# Designing a nanobody against TonB from *Pseudoalteromonas xiamenensis*

Target, the energy transducer TonB: MKTTLLIAPILLTMTACNTINSKKVALDYIDLSKQEQQNQLEQYWTLKKNIPPVYPVSAAANGKSGCVDVVFGINPEGKMEGYSIRSSYPKGVFDDAAVIAVSKWRWDPTQDNVAKKPVLTSVRLDFMLLKDANDAQFLANCPMAHS

Starting nanobody, numbered sequentially: EVQLVESGGGLVQPGGSLRLSCAASGRTLSNYSMAWFRQAPGQEREFVAGINWDGRIRLYADSVRGRFTNSRDNSKNTLYLQMNSLRAEDTAVYYCAAGWGDDSWNFPSESYYDYWGQGTLVTVSS

Structure prediction before any mutation:
Amino acid sequence: MKTTLLIAPILLTMTACNTINSKKVALDYIDLSKQEQQNQLEQYWTLKKNIPPVYPVSAAANGKSGCVDVVFGINPEGKMEGYSIRSSYPKGVFDDAAVIAVSKWRWDPTQDNVAKKPVLTSVRLDFMLLKDANDAQFLANCPMAHS
Amino acid sequence: EVQLVESGGGLVQPGGSLRLSCAASGRTLSNYSMAWFRQAPGQEREFVAGINWDGRIRLYADSVRGRFTNSRDNSKNTLYLQMNSLRAEDTAVYYCAAGWGDDSWNFPSESYYDYWGQGTLVTVSS
């Protein structure tokens, strides 16, 4: 009769149970992620810490410009909670730089948001070399966000 | 084959309440995110409320915040929308939708959802 290891169950229970059981509560986010809703974000949250994105070295070296439209949650702690890339150009080139930047942003609740209501919002980050400011292909894929 | 059937629509006065239900049949939807959309006459269909598969994340359109509550009962395979403080602009056909997975921030996108109900009419009129 062969002896079987007794250790396999230990790894299953350690991390997930502890984290999930403590203080996880359903959160009701307000969807402000449409571009026309940008003014409404300022009724709930004010950007306290704005760290600009780092231009990717390979993109700069290869003369690439683009943009990323990041959808993300602002949780009750004023921090990014999750994200999705709604669009990006060129695909995949600037995504990580945009998300890393937004992940470092911090937000304060406004006077009208004492309850710290979490929101879903979006930002368009442009990565533009000066030579591309009037380039037709750049403007077609990264149109001006306002109006 | 999955079918979503909305019920609970009707005529109500401004300030009133209604509770919509969306019963799913054909398959358990416990791994699906679910949402309510609405379409008023002559307008584009718009997102109202979403809830992820385990109910821990709920997303509401700003126009309904604090008035509508989305919930789900996975044991009954049913999605609910409690609508309070109804206004004339809430008049619309309300649709239930279900989409696979737990990518929480795709809720407002109609293309995320694989299954749609036929809709239930809510009329808010004095």
């Amino acid at each position: 009769m062969k002896t079987t290891l007794l250790i396999a169950p230990i790894l299953l229970t350690m991390t997930a149970c502890n984290t999930i059981n403590s203080k996880k509560v359903a959160l009701d986010y307000i969807d402000l992620s449409k571009q026309e809703q940008q003014n409404q974000l300022e009724q709930y949250w004010t950007l306290k810490k704005n760290i600009p994105p780092v231009y990717p070295v390979s993109a700069a070296a290869n003369g690439k410009s683009g943009c990323v439209d990041v959808v993300f949650g602002i949780n009750p702690e004023g921090k990014m909670e999750g994200y999705s890339i709604r669009s990006s150009y060129p695909k995949g080139v600037f995504d990580d730089a945009a998300v890393i930047a937004v992940s470092k942003w911090r937000w304060d609740p406004t006077q009208d948001n004492v309850a710290k209501k979490p929101v879903l919002t979006s930002v368009r980050l442009d990565f533009m070399l000066l030579k591309d400011a009037n380039d037709a292909q750049f403007l077609a894929n990264c149109p001006m966000a306002h109006s | 084959e999955v079918q979503l059937v909305e019920s609970g629509g009707g005529l109500v006065q401004p300030g009133g309440s209604l509770r919509l239900s969306c019963a799913a049949s054909g398959r358990t939807l416990s791994n699906y995110s679910m949402a309510w959309f609405r379409q008023a006459p002559g307008q584009e269909r718009e997102f109202v409320a979403g809830i992820n598969w385990d109910g821990r994340i709920r997303l509401y359109a700003d126009s309904v915040r604090g008035r509508f509550t989305n919930s789900r009962d996975n044991s009954k395979n049913t999605l609910y929308l409690q609508m309070n403080s109804l206004r004339a602009e809430d008049t619309a056909v309300y649709y239930c939708a279900a989409g696979w997975g737990d990518d929480s921030w795709n809720f407002p996108s109609e293309s995320y959802y694989d299954y749609w109900g036929q809709g239930t009419l809510v009329t808010v009129s004095s």

All structures and binding outcomes here are computed predictions, with no measured affinities behind them.

## 1. What does R56Y+R58Q+L59M do to the starting nanobody?

In the binder's CDR2, Arg56 and Arg58 form backbone hydrogen bonds with target Leu27, and Arg58 salt-bridges target Asp28. Leu59 rests against target Tyr29, Asp31 and Leu120.

The result is a large predicted loss, with no reliable binding position. Removing the charge that complements Asp28 may contribute.

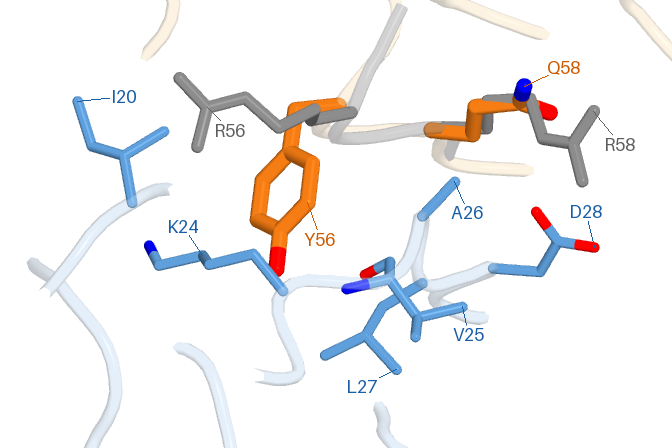
R56Y+R58Q overlaid on the parent pose near target Lys24 and Asp28, with old side chains gray, new ones orange and target residues blue. Each close-up shows one of several predicted models, with close polar atoms joined by dashes; the text goes by what most predictions agree on, which may be fewer bonds.

## 2. How does R56Q+W105V fare?

Binder Arg56 lies near the similarly charged target Lys24. In CDR3, Trp105 covers target Tyr29, Gly82, Tyr83 and Leu120.

This candidate is a far poorer predicted binder and cannot be placed confidently. Valine probably fills too little of the space left by tryptophan.

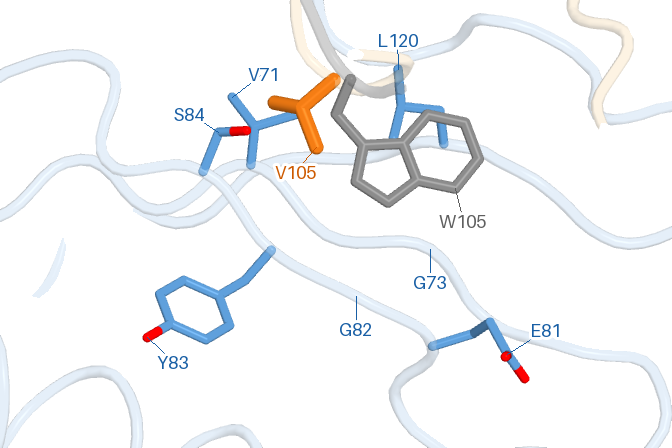
W105V on the parent pose, near target Tyr83 and Leu120.

## 3. What follows from G55P+R56W+I57V?

Flanking Arg56 in CDR2, Gly55 grazes target Ala26 and Ile57 grazes target Leu27.

These replacements are expected to hurt badly. The modelled complex is uncertain, but rigid proline beside bulky tryptophan could distort the loop's backbone pairing.

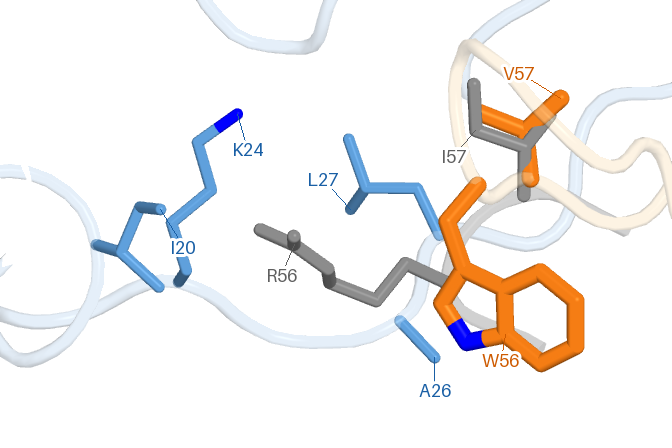
R56W+I57V on the parent pose, near target Ala26 and Leu27.

## 4. What happens with D103L+W105F+P108R?

In CDR3, Asp103 has no steady partner and Pro108 brushes target Asp31. Trp105 adds to its packing a hydrogen bond with the backbone of target Glu81.

This is a predicted gain, and the candidate becomes the parent sequence for further replacements.

The binder shifts. Leu103 meets target Tyr83 and Leu120, Phe105 moves onto target Val71, Ile85 and Arg86, and both make backbone hydrogen bonds to target Ser84. Arg108 sits near the like charge of target Lys34. Binder Arg56 gains a salt bridge to target Glu81, while binder Tyr60 loses its backbone bonds to the target. Leucine plausibly suits the hydrophobic patch that tryptophan vacates, though no replacement is isolated.

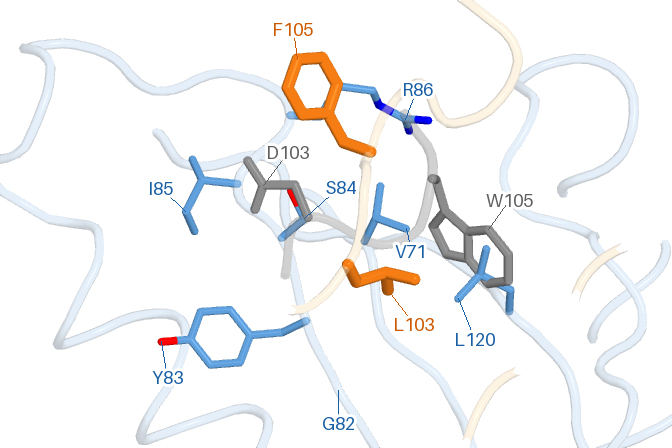
D103L+W105F near target Val71, Tyr83 and Leu120, with the old binder laid onto the new pose.

## 5. How does I57V+L103T+F105S compare?

Binder Ile57 now touches target Tyr29 and Glu81, while Leu103 and Phe105 lie along the target strand around Ser84.

Predicted binding falls sharply, and no dependable pose emerges. All three replacements remove nonpolar surface, which likely weakens packing.

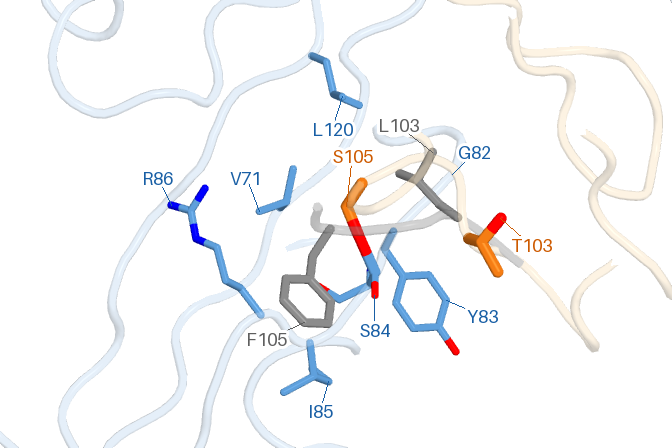
L103T+F105S beside target Val71, Tyr83 and Ile85.

## 6. What is the effect of R56K+I57K?

Binder Arg56 pairs with target Glu81, which Ile57 also touches, along with target Tyr29.

The pair is expected to reduce affinity greatly, leaving the placement unclear. Positive charge near Glu81 seems insufficient, so arginine's shape or isoleucine's packing may matter.

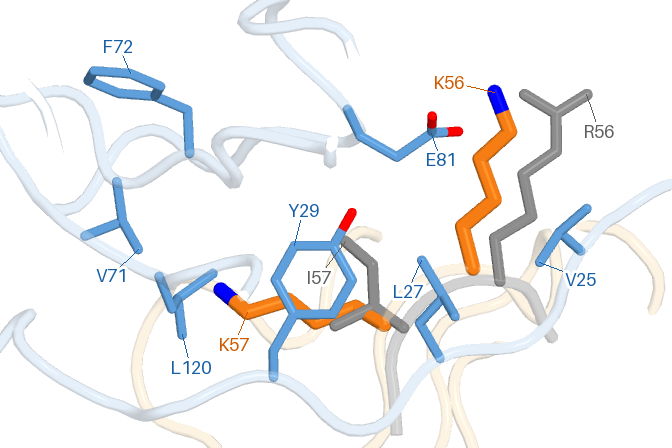
R56K+I57K on the parent pose, near target Tyr29 and Glu81.

## 7. Where does R56V+L103Y lead?

Binder Arg56 salt-bridges target Glu81, and Leu103 fits against target Tyr83 and Leu120.

A much poorer predicted binder results, with no trustworthy pose. Valine cannot form the salt bridge, and tyrosine may be too large for leucine's site.

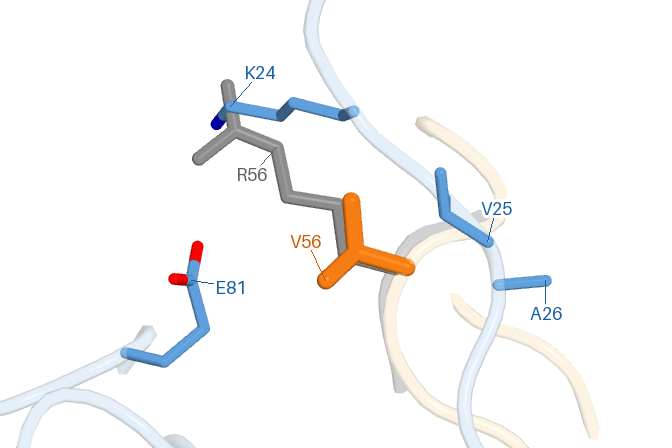
R56V beside target Lys24 and Glu81.

## 8. What does T28S+L29I+F105H change?

The binder's Thr28 and Leu29, in CDR1, make no lasting target contact. Phe105 lies against target Val71, Ile85 and Arg86.

The set is expected to enhance affinity and is carried forward.

His105 keeps Val71 and Arg86 but loses Ile85 and the bond to target Ser84. Both CDR1 positions stay out of contact, and binder Leu59 trades target Leu120 for Asp31. These contacts do not explain the gain.

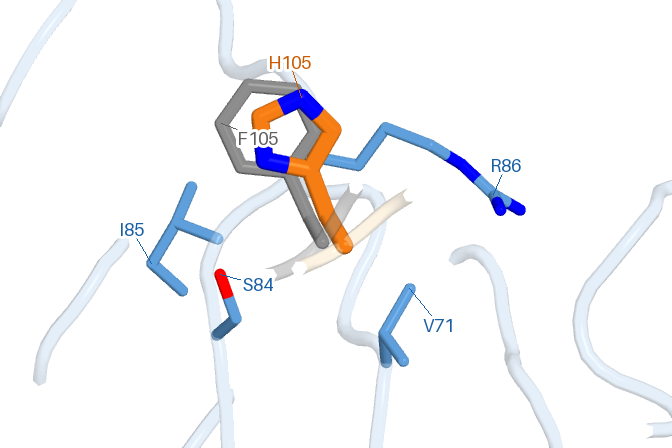
F105H beside target Val71 and Arg86.

## 9. What comes of I57N+L59H+H105Q?

Binder Ile57 and Leu59 both touch target Tyr29, and His105 contacts target Val71 and Arg86.

The predicted loss is large, and the binding position is unresolved. More polar residues probably suit the Tyr29 ring poorly, and position 105 loses its own ring.

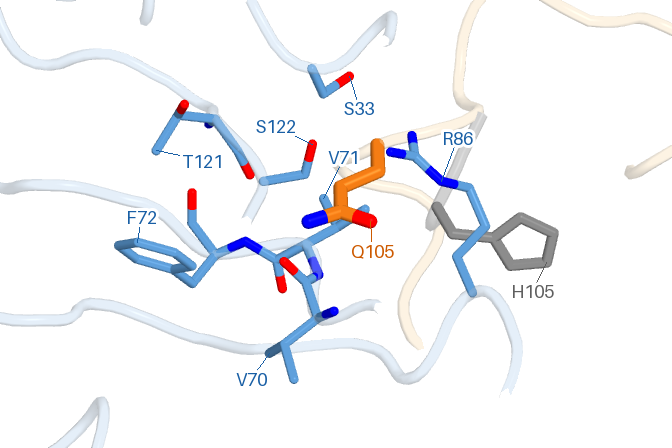
H105Q on the parent pose, near target Val71 and Arg86.

## 10. How does G55S+R56E+I57M perform?

Binder Gly55 skims target Ala26, Arg56 contacts target Lys24 and Glu81, and Ile57 meets target Tyr29 and Glu81.

Expected affinity drops steeply, without a convincing pose. Glutamate might attract Lys24, but it would likely repel Glu81.

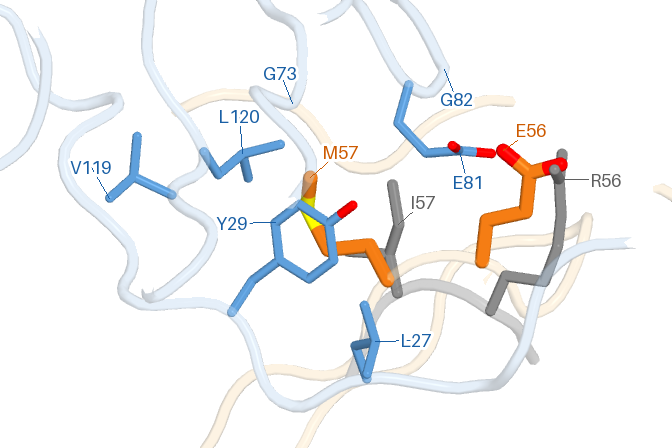
R56E+I57M on the parent pose, near target Tyr29 and Glu81.

## 11. What about H105Y+N106D?

Binder His105 sits against target Val71 and Arg86, while its CDR3 neighbor Asn106 has no steady contact.

This candidate is a better predicted binder and becomes the parent sequence.

Tyr105 keeps the same partners, and Asp106 just reaches target Lys34. A larger ring may pack more fully, and aspartate may weakly attract the lysine, but their effects cannot be separated.

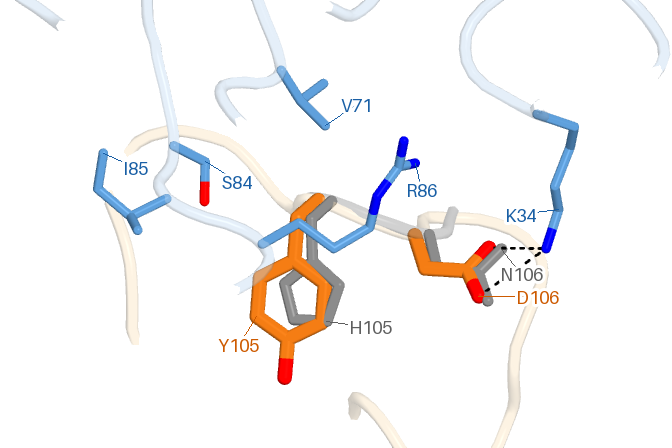
H105Y+N106D beside target Lys34, Val71 and Arg86.

## 12. What does G55Y+Y105W+R108G do?

Binder Gly55 brushes target Ala26, and Tyr105 contacts target Val71 and Arg86. Arg108 by now salt-bridges target Asp31, leans on target Lys34 and hydrogen-bonds to target Gln37.

The combination is expected to hurt considerably.

Tyr55 only grazes target Val25 and Ala26, Trp105 keeps Val71 but loses Arg86, and Gly108 has no steady contact. Losing the polar interactions of Arg108 is one likely cause.

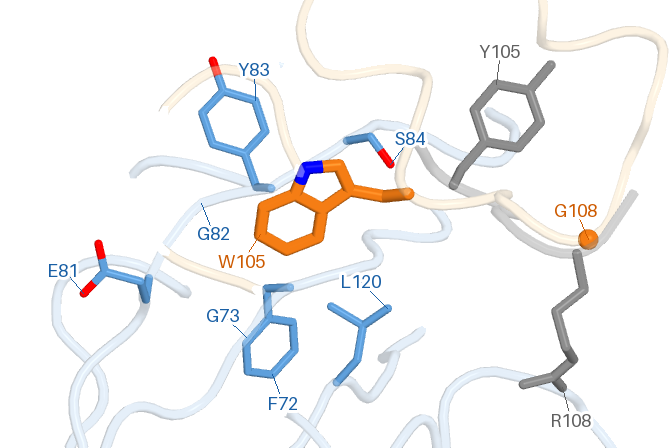
Y105W+R108G with target Glu81, Tyr83 and Leu120.

## 13. How does L103V+D106N turn out?

Binder Leu103 nestles against target Gly82, Tyr83 and Leu120, and Asp106 lightly touches target Lys34.

It brings a large predicted loss and an uncertain pose. Earlier parents tolerate Asn106, so suspicion falls on valine, which may be too short for the patch.

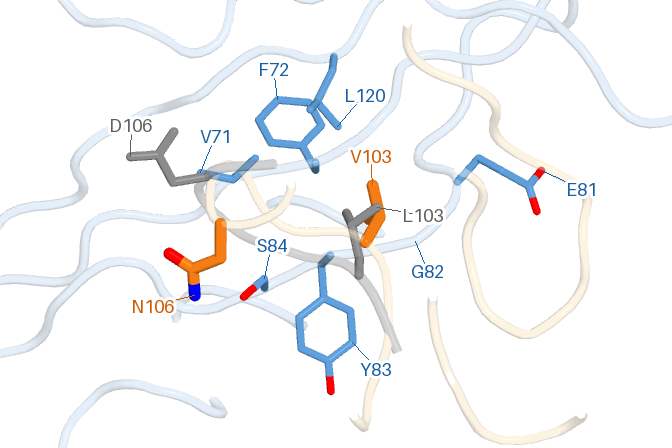
L103V+D106N with target Gly82, Tyr83 and Leu120.

## 14. What results from R58K+L59F+Y105D?

Binder Arg58 salt-bridges target Asp28, Leu59 touches target Tyr29 and Asp31, and Tyr105 covers target Val71 and Arg86.

Predicted binding is far weaker, with no reliable complex. Aspartate could complement Arg86 but offers Val71 little nonpolar surface, and the CDR2 replacements may also fit poorly.

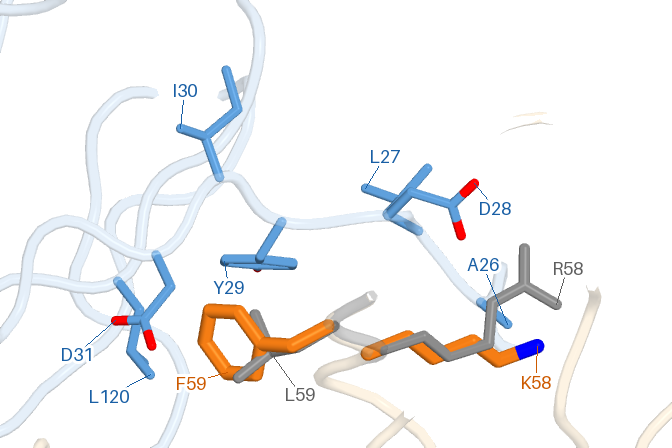
R58K+L59F on the parent pose, near target Asp28 and Tyr29.

## 15. How does R58F+L59K+R108Y fare?

Binder Arg58 and Arg108 pair with target Asp28 and Asp31 respectively, and Leu59 lies against target Tyr29.

These replacements are expected to reduce affinity markedly. No pose is secure, but removing both salt bridges is a plausible reason.

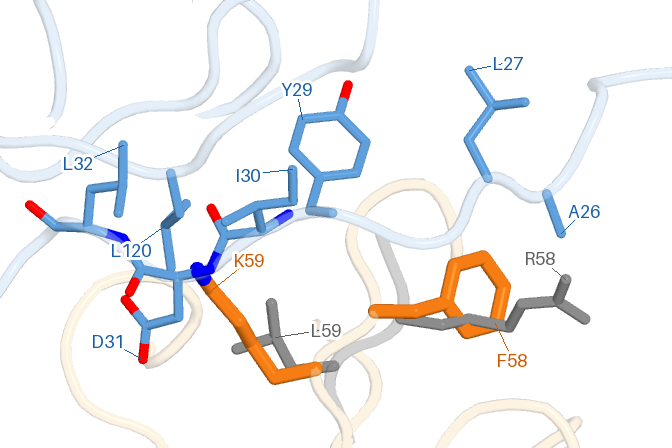
R58F+L59K on the parent pose, near target Tyr29 and Asp31.

## 16. What happens with R58K+L103S+Y105L?

Binder Arg58 engages target Ala26 through Tyr29, Leu103 covers the patch around target Tyr83, and Tyr105 meets target Val71 and Arg86.

The candidate is a much poorer predicted binder whose position stays undetermined. A small polar serine and the loss of a flat ring probably erode CDR3 packing.

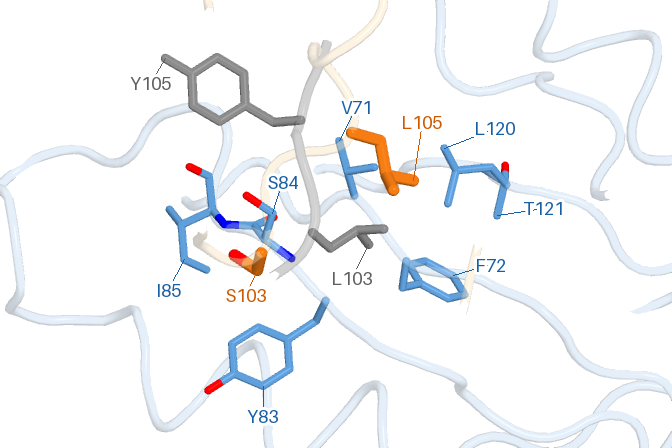
L103S+Y105L on the parent pose, near target Val71 and Tyr83.

## 17. What is the effect of R56Y+R58M?

Binder Arg56 and Arg58 form salt bridges with target Glu81 and Asp28 respectively.

A heavy predicted loss follows, with no dependable placement. Neutral residues could still make the backbone bonds, so the missing charges are the likelier cause.

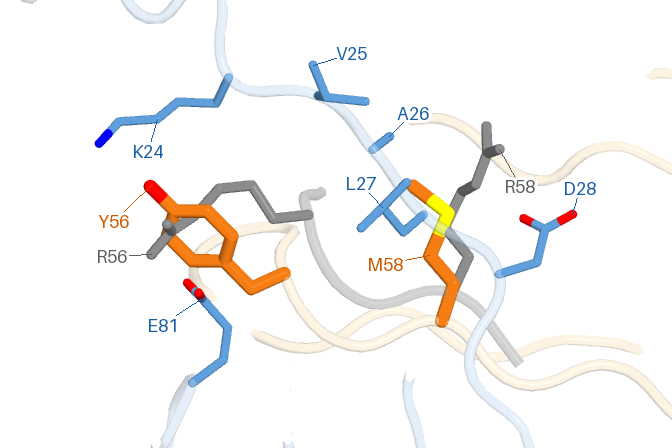
R56Y+R58M on the parent pose, near target Asp28 and Glu81.

## Which design is best overall?

Candidate 11, carrying T28S+L29I+D103L+W105Y+N106D+P108R, is a far better predicted binder than the start.

Its sequence: EVQLVESGGGLVQPGGSLRLSCAASGRSISNYSMAWFRQAPGQEREFVAGINWDGRIRLYADSVRGRFTNSRDNSKNTLYLQMNSLRAEDTAVYYCAAGWGDLSYDFRSESYYDYWGQGTLVTVSS

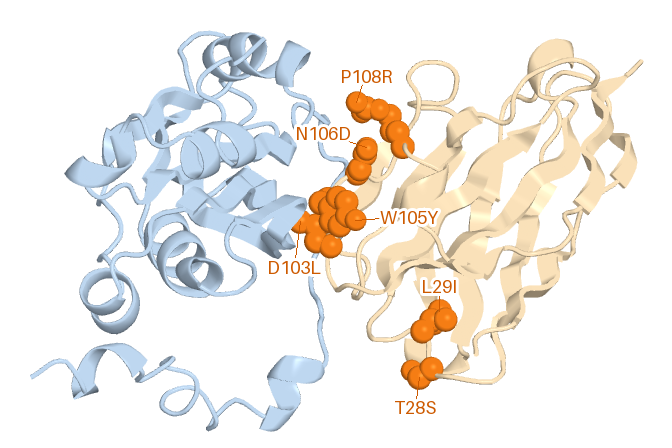
The final complex, with the target pale blue, the binder pale orange and side chains that differ from the start as orange spheres.

## What does this target want from a binder?

The predictions favor a CDR2 whose backbone pairs with target Leu27 and Tyr29. Arginines at binder positions 56 and 58 meet target Glu81 and Asp28, while aliphatic residues at 57 and 59 cover target Tyr29.

In CDR3, they favor leucine at 103 against target Tyr83 and Leu120, a single aromatic ring such as tyrosine at 105 against target Val71 and Arg86, and arginine at 108 facing target Asp31.

Because the replacements come in groups, each preference is an inference. The predictions argue against replacing these arginines, putting polar residues at 57 or 59, resizing Leu103, or removing the ring at 105.